The target was a YCII-related domain-containing protein from the Rhizobium/Agrobacterium group.

Target sequence: MLAIRFALSDPAKADERNALVDEHKAHLRSGHVSILQSGPINDASGVYCGGVVVASVGSMDEMRQFSERDPFVMHGVYSSVSIYEWRPTISNRD

Starting nanobody, numbered sequentially rather than by an antibody scheme: QVQLQESGGGLVQAGGSLRLSCAASGSTSGIYSMGWYRQAPGKQREFVAISLTKKDYVAGSVKGRFTISRDNAKNTVYLQMNSLEPEDTAVYYCNVLIEYKLYWGQGTQVTVSA

Folding the sequences together gives this model.
Amino acid sequence: MLAIRFALSDPAKADERNALVDEHKAHLRSGHVSILQSGPINDASGVYCGGVVVASVGSMDEMRQFSERDPFVMHGVYSSVSIYEWRPTISNRD
Amino acid sequence: QVQLQESGGGLVQAGGSLRLSCAASGSTSGIYSMGWYRQAPGKQREFVAISLTKKDYVAGSVKGRFTISRDNAKNTVYLQMNSLEPEDTAVYYCNVLIEYKLYWGQGTQVTVSA
Repeated sequence: MLAIRFALSDPAKADERNALVDEHKAHLRSGHVSILQSGPINDASGVYCGGVVVASVGSMDEMRQFSERDPFVMHGVYSSVSIYEWRPTISNRD
Repeated sequence: QVQLQESGGGLVQAGGSLRLSCAASGSTSGIYSMGWYRQAPGKQREFVAISLTKKDYVAGSVKGRFTISRDNAKNTVYLQMNSLEPEDTAVYYCNVLIEYKLYWGQGTQVTVSA
């Protein structure tokens, strides 16, 4: 199944984000879940405000455990985290 | 199963220095990070510094005045605070990340008088 994690970064936590970004990237590359896509997001003004992860998982609990162990979650860099099952019905083909 | 013991807080005049210590004991295998936060009355807790396996970081607001270090043999993190200002007055909290769990100390009061 596919899961999407939508996370918003706390603007008051820029120092923690800078301190932990390498550890966060290492967590995403760890292989604990099969990540299809991951990247930062910007708000409507083009300002960085968080990140999205799309992963193939065996259960939604697997995605929640993966998120809970992210250095950005553990240290409060992300102020908001939402996790949903993603069921794509439209794709990049005809 | 992890205990944090903070020390070194107190009253100091502006321009002075203090050194905070925080020792971790108990099930301390696999410490990922040790850090310092502070909370002034009526304000949210704010980041001060963190010591990681490969690097240390200090918040921009205290860069050049505060230095973090740790002694891995003693599982102890230190915060050297120089050129203290009244705005540094706060309760200072130690934290330690071990095996995906973040532990917090009880805090030590730092008071900087004008």

All structures and binding effects described here are computed predictions, and none was measured in an experiment.

The first design made the swap Leu97→Ala in the binder's CDR3, which was predicted to strengthen binding. The leucine had packed against target Met74 and His75, whereas the alanine only grazed Met74. Binder Leu102 now settled against His75, while framework Tyr37 lost its hydrogen bond and packing with target Glu16. Removing a poorly fitting branched side chain may have let the binder sit differently. Ala97 was carried forward.

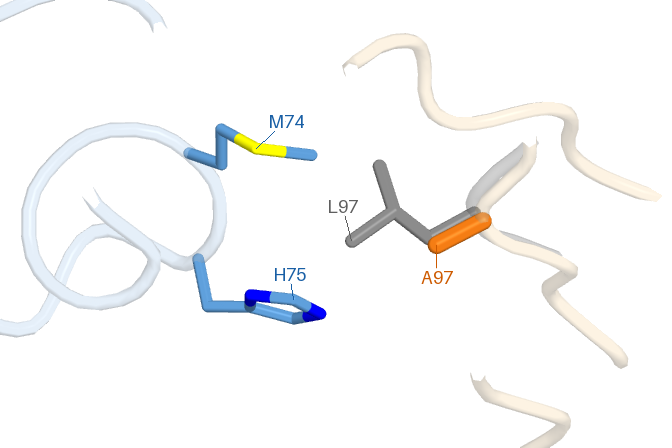
Leu97→Ala beside target Met74 and His75, with the old side chain in gray, the new one in orange and target residues in blue. Each close-up shows one of several predicted models, with close polar atoms joined by dashes; the description keeps to bonds found in a majority of the models.

Ser33→Tyr in CDR1, together with Leu102→Val in CDR3, was predicted to weaken binding greatly relative to the best design so far. Ser33 had brushed target His75, and Leu102 had lain against Met74 and His75. The variant could not be placed reliably on the target, so crowding by the tyrosine and the shorter reach of valine both remained possible causes. Neither swap was kept.

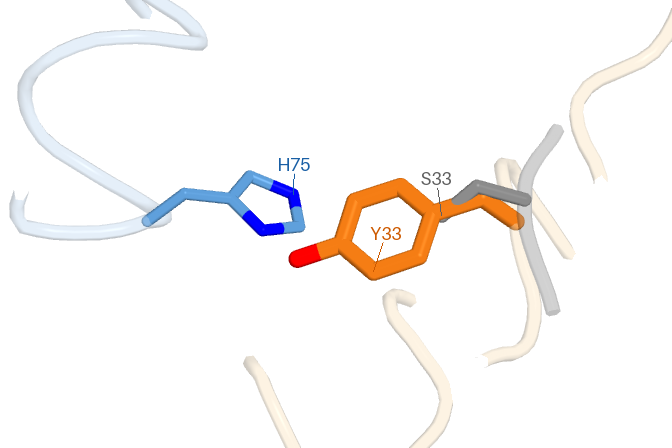
Ser33→Tyr near target His75.

Leu102→Asn, on its own, was predicted to weaken binding sharply and was dropped. Asparagine is close to leucine in size but polar, so it probably could not replace the leucine's nonpolar packing on target Met74 and His75. No dependable model of the complex emerged to check this.

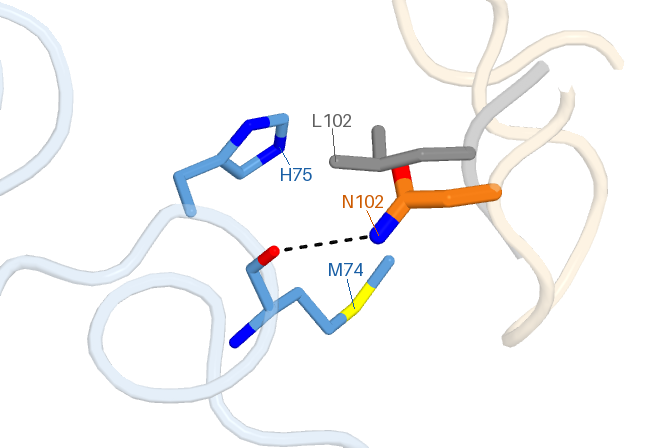
Leu102→Asn with target Met74 and His75.

The next design combined Tyr32→Val in CDR1 with Lys101→Val in CDR3, and the pair was predicted to strengthen binding. Tyr32 had been resting on target Met74, but Val32 made no consistent contact, and position 101 only skimmed Met74 before and after. The contacts did not explain the gain, and neither swap could be credited alone. Both joined Ala97 in the best design so far.

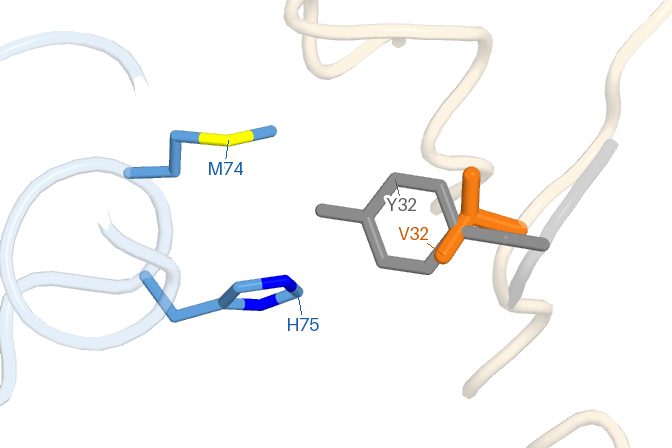
Tyr32→Val, shown with target Met74 and His75.

Two CDR2 swaps, Lys55→Arg and Ala59→Asn, were predicted to weaken binding substantially. The arginine preserved the lysine's salt bridges to target Asp22 and Glu23, and Asn59 hydrogen-bonded to and packed against target Asp15, which the alanine had hardly reached. However, the backbone of binder Gly60 lost its own hydrogen bond to Asp15, and binder Tyr100 came off target Met74. The new contacts may have come at the cost of better ones, and the pair was discarded.

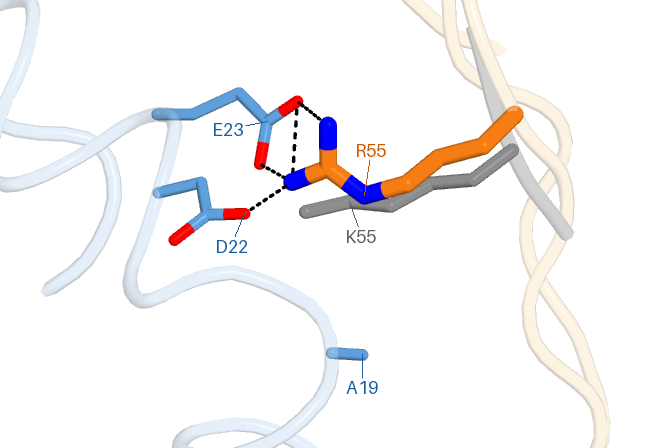
Lys55→Arg alongside target Ala19, Asp22 and Glu23.

With Tyr57→Phe in CDR2 and Leu102→Asn in CDR3, binding was predicted to weaken markedly, and neither was retained. Phe57 covered target Asn18 and Ala19 as the tyrosine had. Asn102 traded packing on target His75 for a hydrogen bond to the Met74 backbone, and binder Tyr100 lost its packing on Met74. Asn102 was the likelier cause, given its earlier result alone, although a cost from the missing hydroxyl could not be excluded.

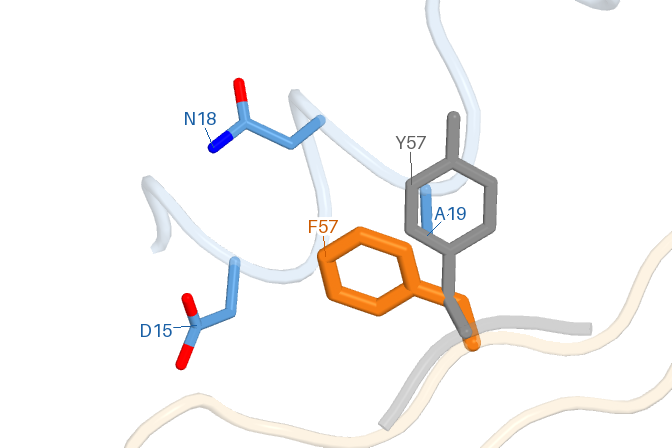
Tyr57→Phe beside target Asp15, Asn18 and Ala19.

Val32→Ser in CDR1 and Ala97→Arg in CDR3 came next and were predicted to strengthen binding. Where the alanine had only brushed target Met74 and His75, the arginine packed against both, hydrogen-bonded to His75 and formed a salt bridge with target Glu23. Arginine seemed suited to this mixed surface, with an aliphatic stem for packing and a positive tip for the carboxylate. Ser32 made glancing contact with Glu23, where the valine had made no steady contact, but its share of the gain was not isolated. This became the best design so far, carrying Ser32, Arg97 and Val101.

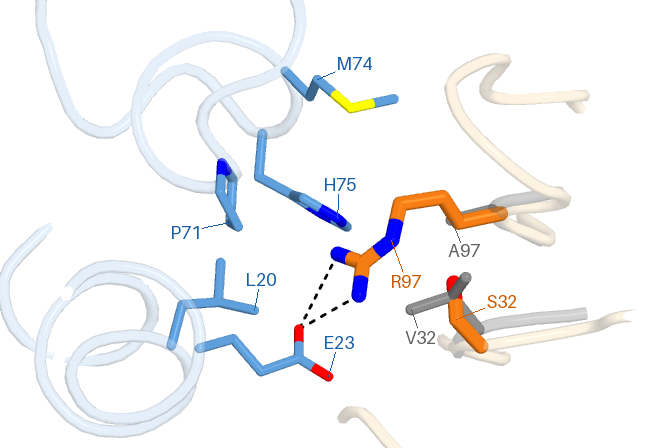
Ala97→Arg and Val32→Ser with target Leu20, Glu23, Pro71, Met74 and His75.

Pairing Ser33→Gln in CDR1 with Tyr100→Asp in CDR3 was predicted to weaken binding severely. Ser33 had sat just within reach of target His75, while Tyr100 had packed against target Arg69 and Met74. Losing that ring was a plausible cause, as was extra bulk at position 33, but the modelled complex was too uncertain to distinguish them. The design was set aside.

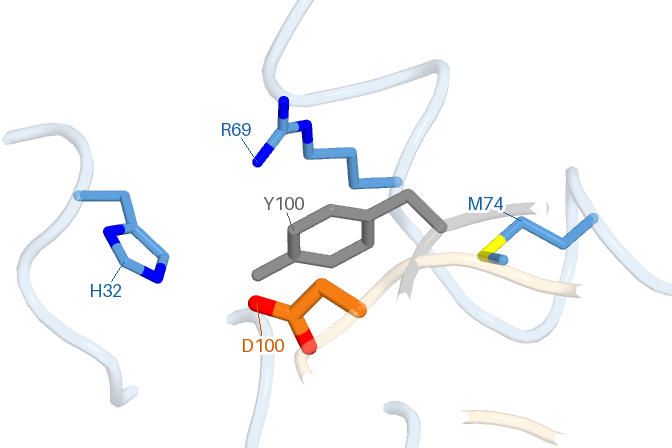
Tyr100→Asp with target His32, Arg69 and Met74.

The single swap Arg97→Leu, which restored the starting residue, was predicted to weaken binding by a wide margin. Leucine still packed on target Met74 but gave up the Glu23 salt bridge and the contacts with His75. Binder Leu102 also left His75, and new packing of binder Ala59 on target Asp15 did not compensate. Nonpolar bulk alone appeared insufficient at position 97, and the arginine stayed.

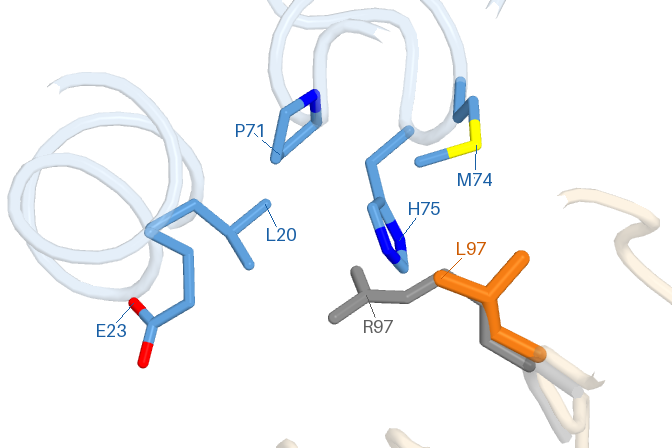
Arg97→Leu among target Leu20, Glu23, Pro71, Met74 and His75.

A design carrying Tyr57→His and Tyr100→Asp was predicted to weaken binding greatly and was not kept. His57 held on to target Ala19 and hydrogen-bonded to the Asp15 backbone, but no longer packed on Asn18. Asp100 stayed against target Arg69 and formed a salt bridge with it, while losing Met74. Both positions exchanged packing for a polar bond, which may have returned too little once the cost of shedding water was paid.

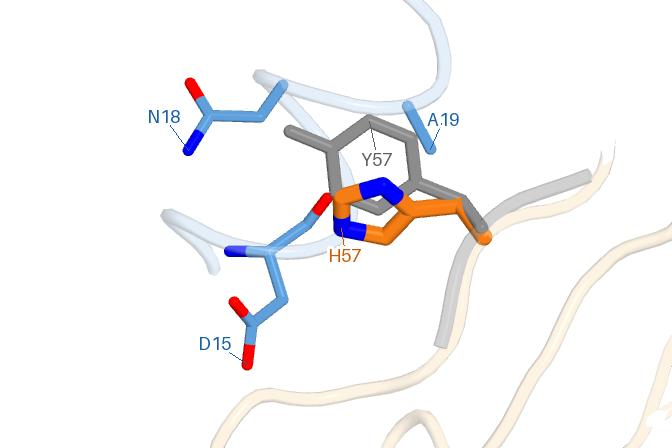
Tyr57→His near target Asp15, Asn18 and Ala19.

Reversing a CDR3 charge with Arg97→Glu was predicted to weaken binding drastically. The variant had no trustworthy placement, but a carboxylate could not replace the arginine's salt bridge to target Glu23 and would probably repel that residue. Arg97 was retained.

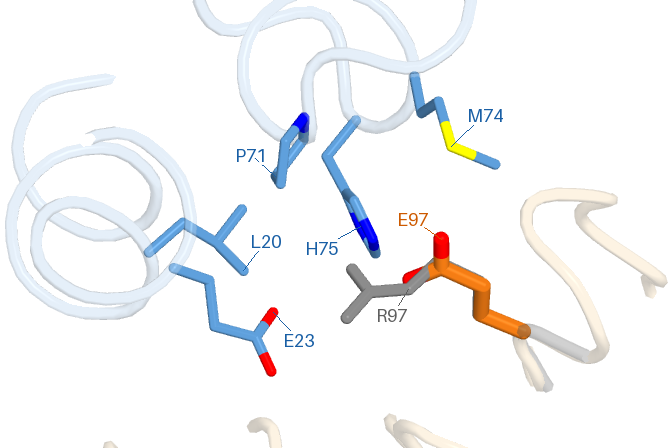
Arg97→Glu superimposed on the earlier design's pose, with target Leu20, Glu23, Pro71, Met74 and His75.

Elsewhere in CDR3, Ile98→Asp and Val101→Gln together were predicted to weaken binding. Ile98 had made no consistent contact, Asp98 only grazed target Met74, and Gln101 touched it as lightly as the valine had. Binder Arg97 gained packing on target Pro71, but in CDR2, Leu52 came away from target Leu20 and Lys55 lost its hydrogen bond to the target Ala19 backbone. The effect therefore looked indirect, perhaps a change in loop shape that shifted the binder. Both swaps were dropped.

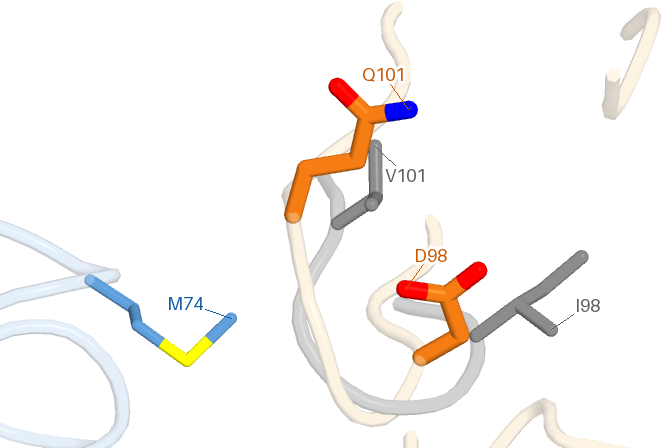
Val101→Gln and Ile98→Asp around target Met74.

When Arg97→Asn was combined with Leu102→Asn, binding was predicted to weaken steeply. Of the arginine's contacts with target Glu23, Met74 and His75, Asn97 kept only a faint touch on Met74, and Asn102 again exchanged His75 packing for a hydrogen bond to the Met74 backbone. Binder Lys55 picked up a salt bridge to Glu23, apparently too little to offset these losses. The best design so far was unchanged.

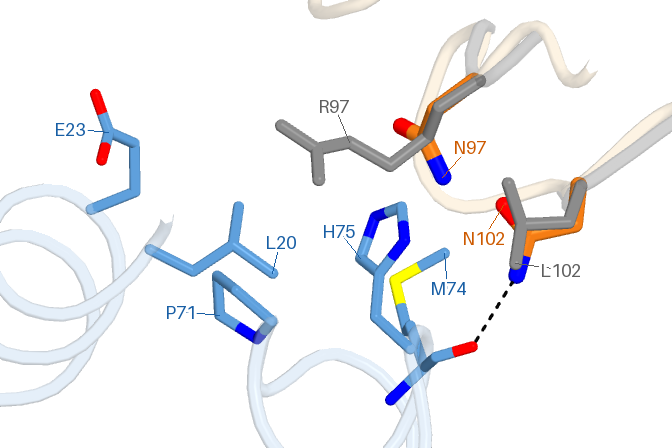
Arg97→Asn and Leu102→Asn with target Leu20, Glu23, Pro71, Met74 and His75.

Leu102→Phe was predicted to weaken binding, and the leucine was kept. The ring lay against both target Met74 and His75, where leucine had packed only on His75, so the contacts alone did not account for the result. Shape may have mattered here as well as hydrophobicity, with a rigid ring fitting less comfortably.

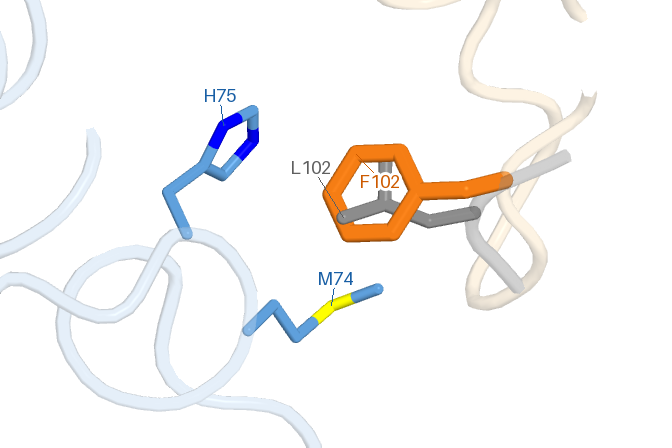
Leu102→Phe beside target Met74 and His75.

Tyr57→Ser in CDR2 with Arg97→Tyr in CDR3 was predicted to weaken binding heavily and was not carried forward. No reliable complex was obtained. Serine lacked the ring that had covered target Asn18 and Ala19, and tyrosine lacked the charge that had paired with target Glu23, so either swap could have been responsible.

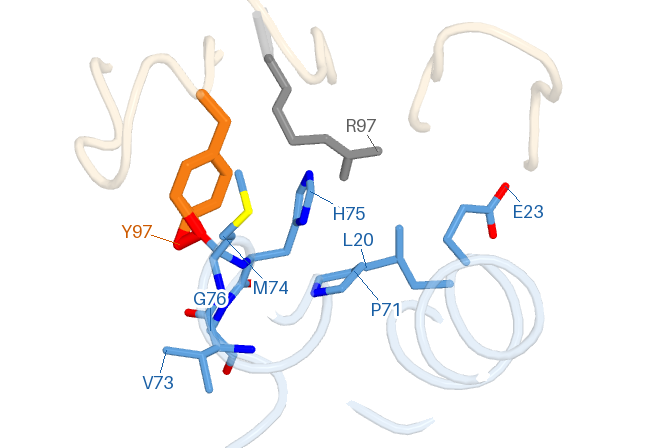
Arg97→Tyr amid target residues including Glu23, Pro71, Val73, Met74 and His75.

At the same positions, Tyr57→Ala and Arg97→Phe were predicted to weaken binding greatly, and both were discarded. The binder's placement was again uncertain. Alanine presumably gave up much of the packing on target Asn18 and Ala19, while phenylalanine could supply neither the salt bridge to Glu23 nor the hydrogen bond to His75, but the two effects could not be separated.

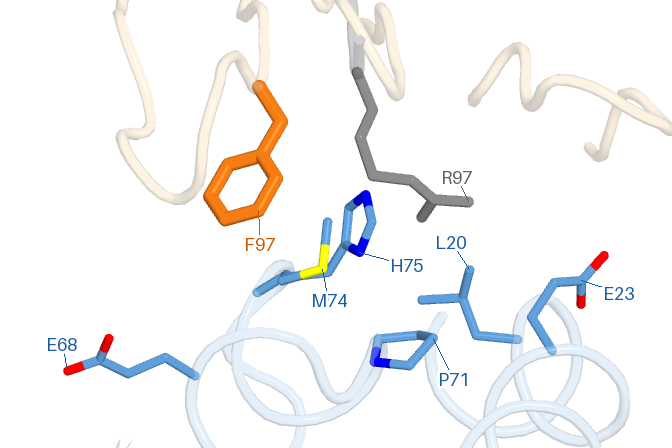
Arg97→Phe amid target residues including Glu23, Glu68, Pro71, Met74 and His75.

The best design overall differed from the start by Tyr32→Ser, Leu97→Arg and Lys101→Val. Together these swaps were predicted to strengthen binding greatly, and the interface was modelled with moderate confidence.

Final sequence: QVQLQESGGGLVQAGGSLRLSCAASGSTSGISSMGWYRQAPGKQREFVAISLTKKDYVAGSVKGRFTISRDNAKNTVYLQMNSLEPEDTAVYYCNVRIEYVLYWGQGTQVTVSA

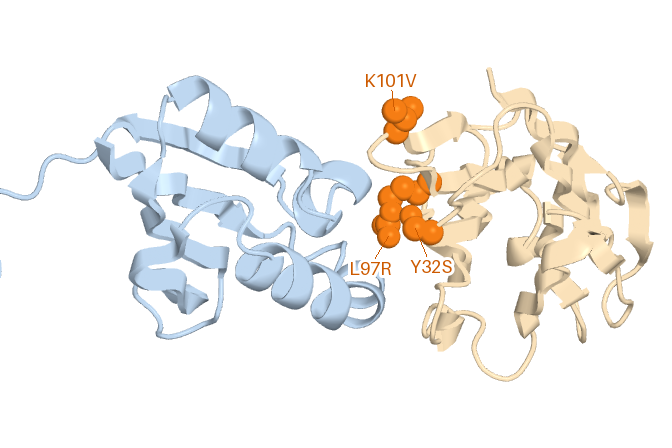
The whole final complex, with the target in pale blue, the binder in pale orange and the side chains that differ from the start as orange spheres.

Against this target, the predictions favored a binder that combined packing on the helices with positive charges facing target Asp22 and Glu23. The clearest preference was for a long, positively charged side chain at binder position 97, where arginine reached Glu23 while lying against Met74 and His75. Leucine was favored at 102, against His75. Tyrosines at 57, over target Asn18 and Ala19, and at 100, over target Arg69 and Met74, also appeared worth keeping, though they were changed only in paired swaps. Binder Lys55 paired with Asp22 and hydrogen-bonded to the Ala19 backbone. The remaining contacts came from binder residues that were never varied: Phe47 on target Asp15 and Glu16, Leu52 on Leu20, and the Gly60 backbone on Asp15.

The predictions disfavored glutamate or leucine at 97, asparagine at 102 and, less strongly, phenylalanine there. Paired swaps also cautioned against larger residues at 33, small ones at 57 and aspartate at 100. In this series, designs that gained a polar bond by surrendering packing at 57, 100 or 102 were consistently predicted to bind more weakly.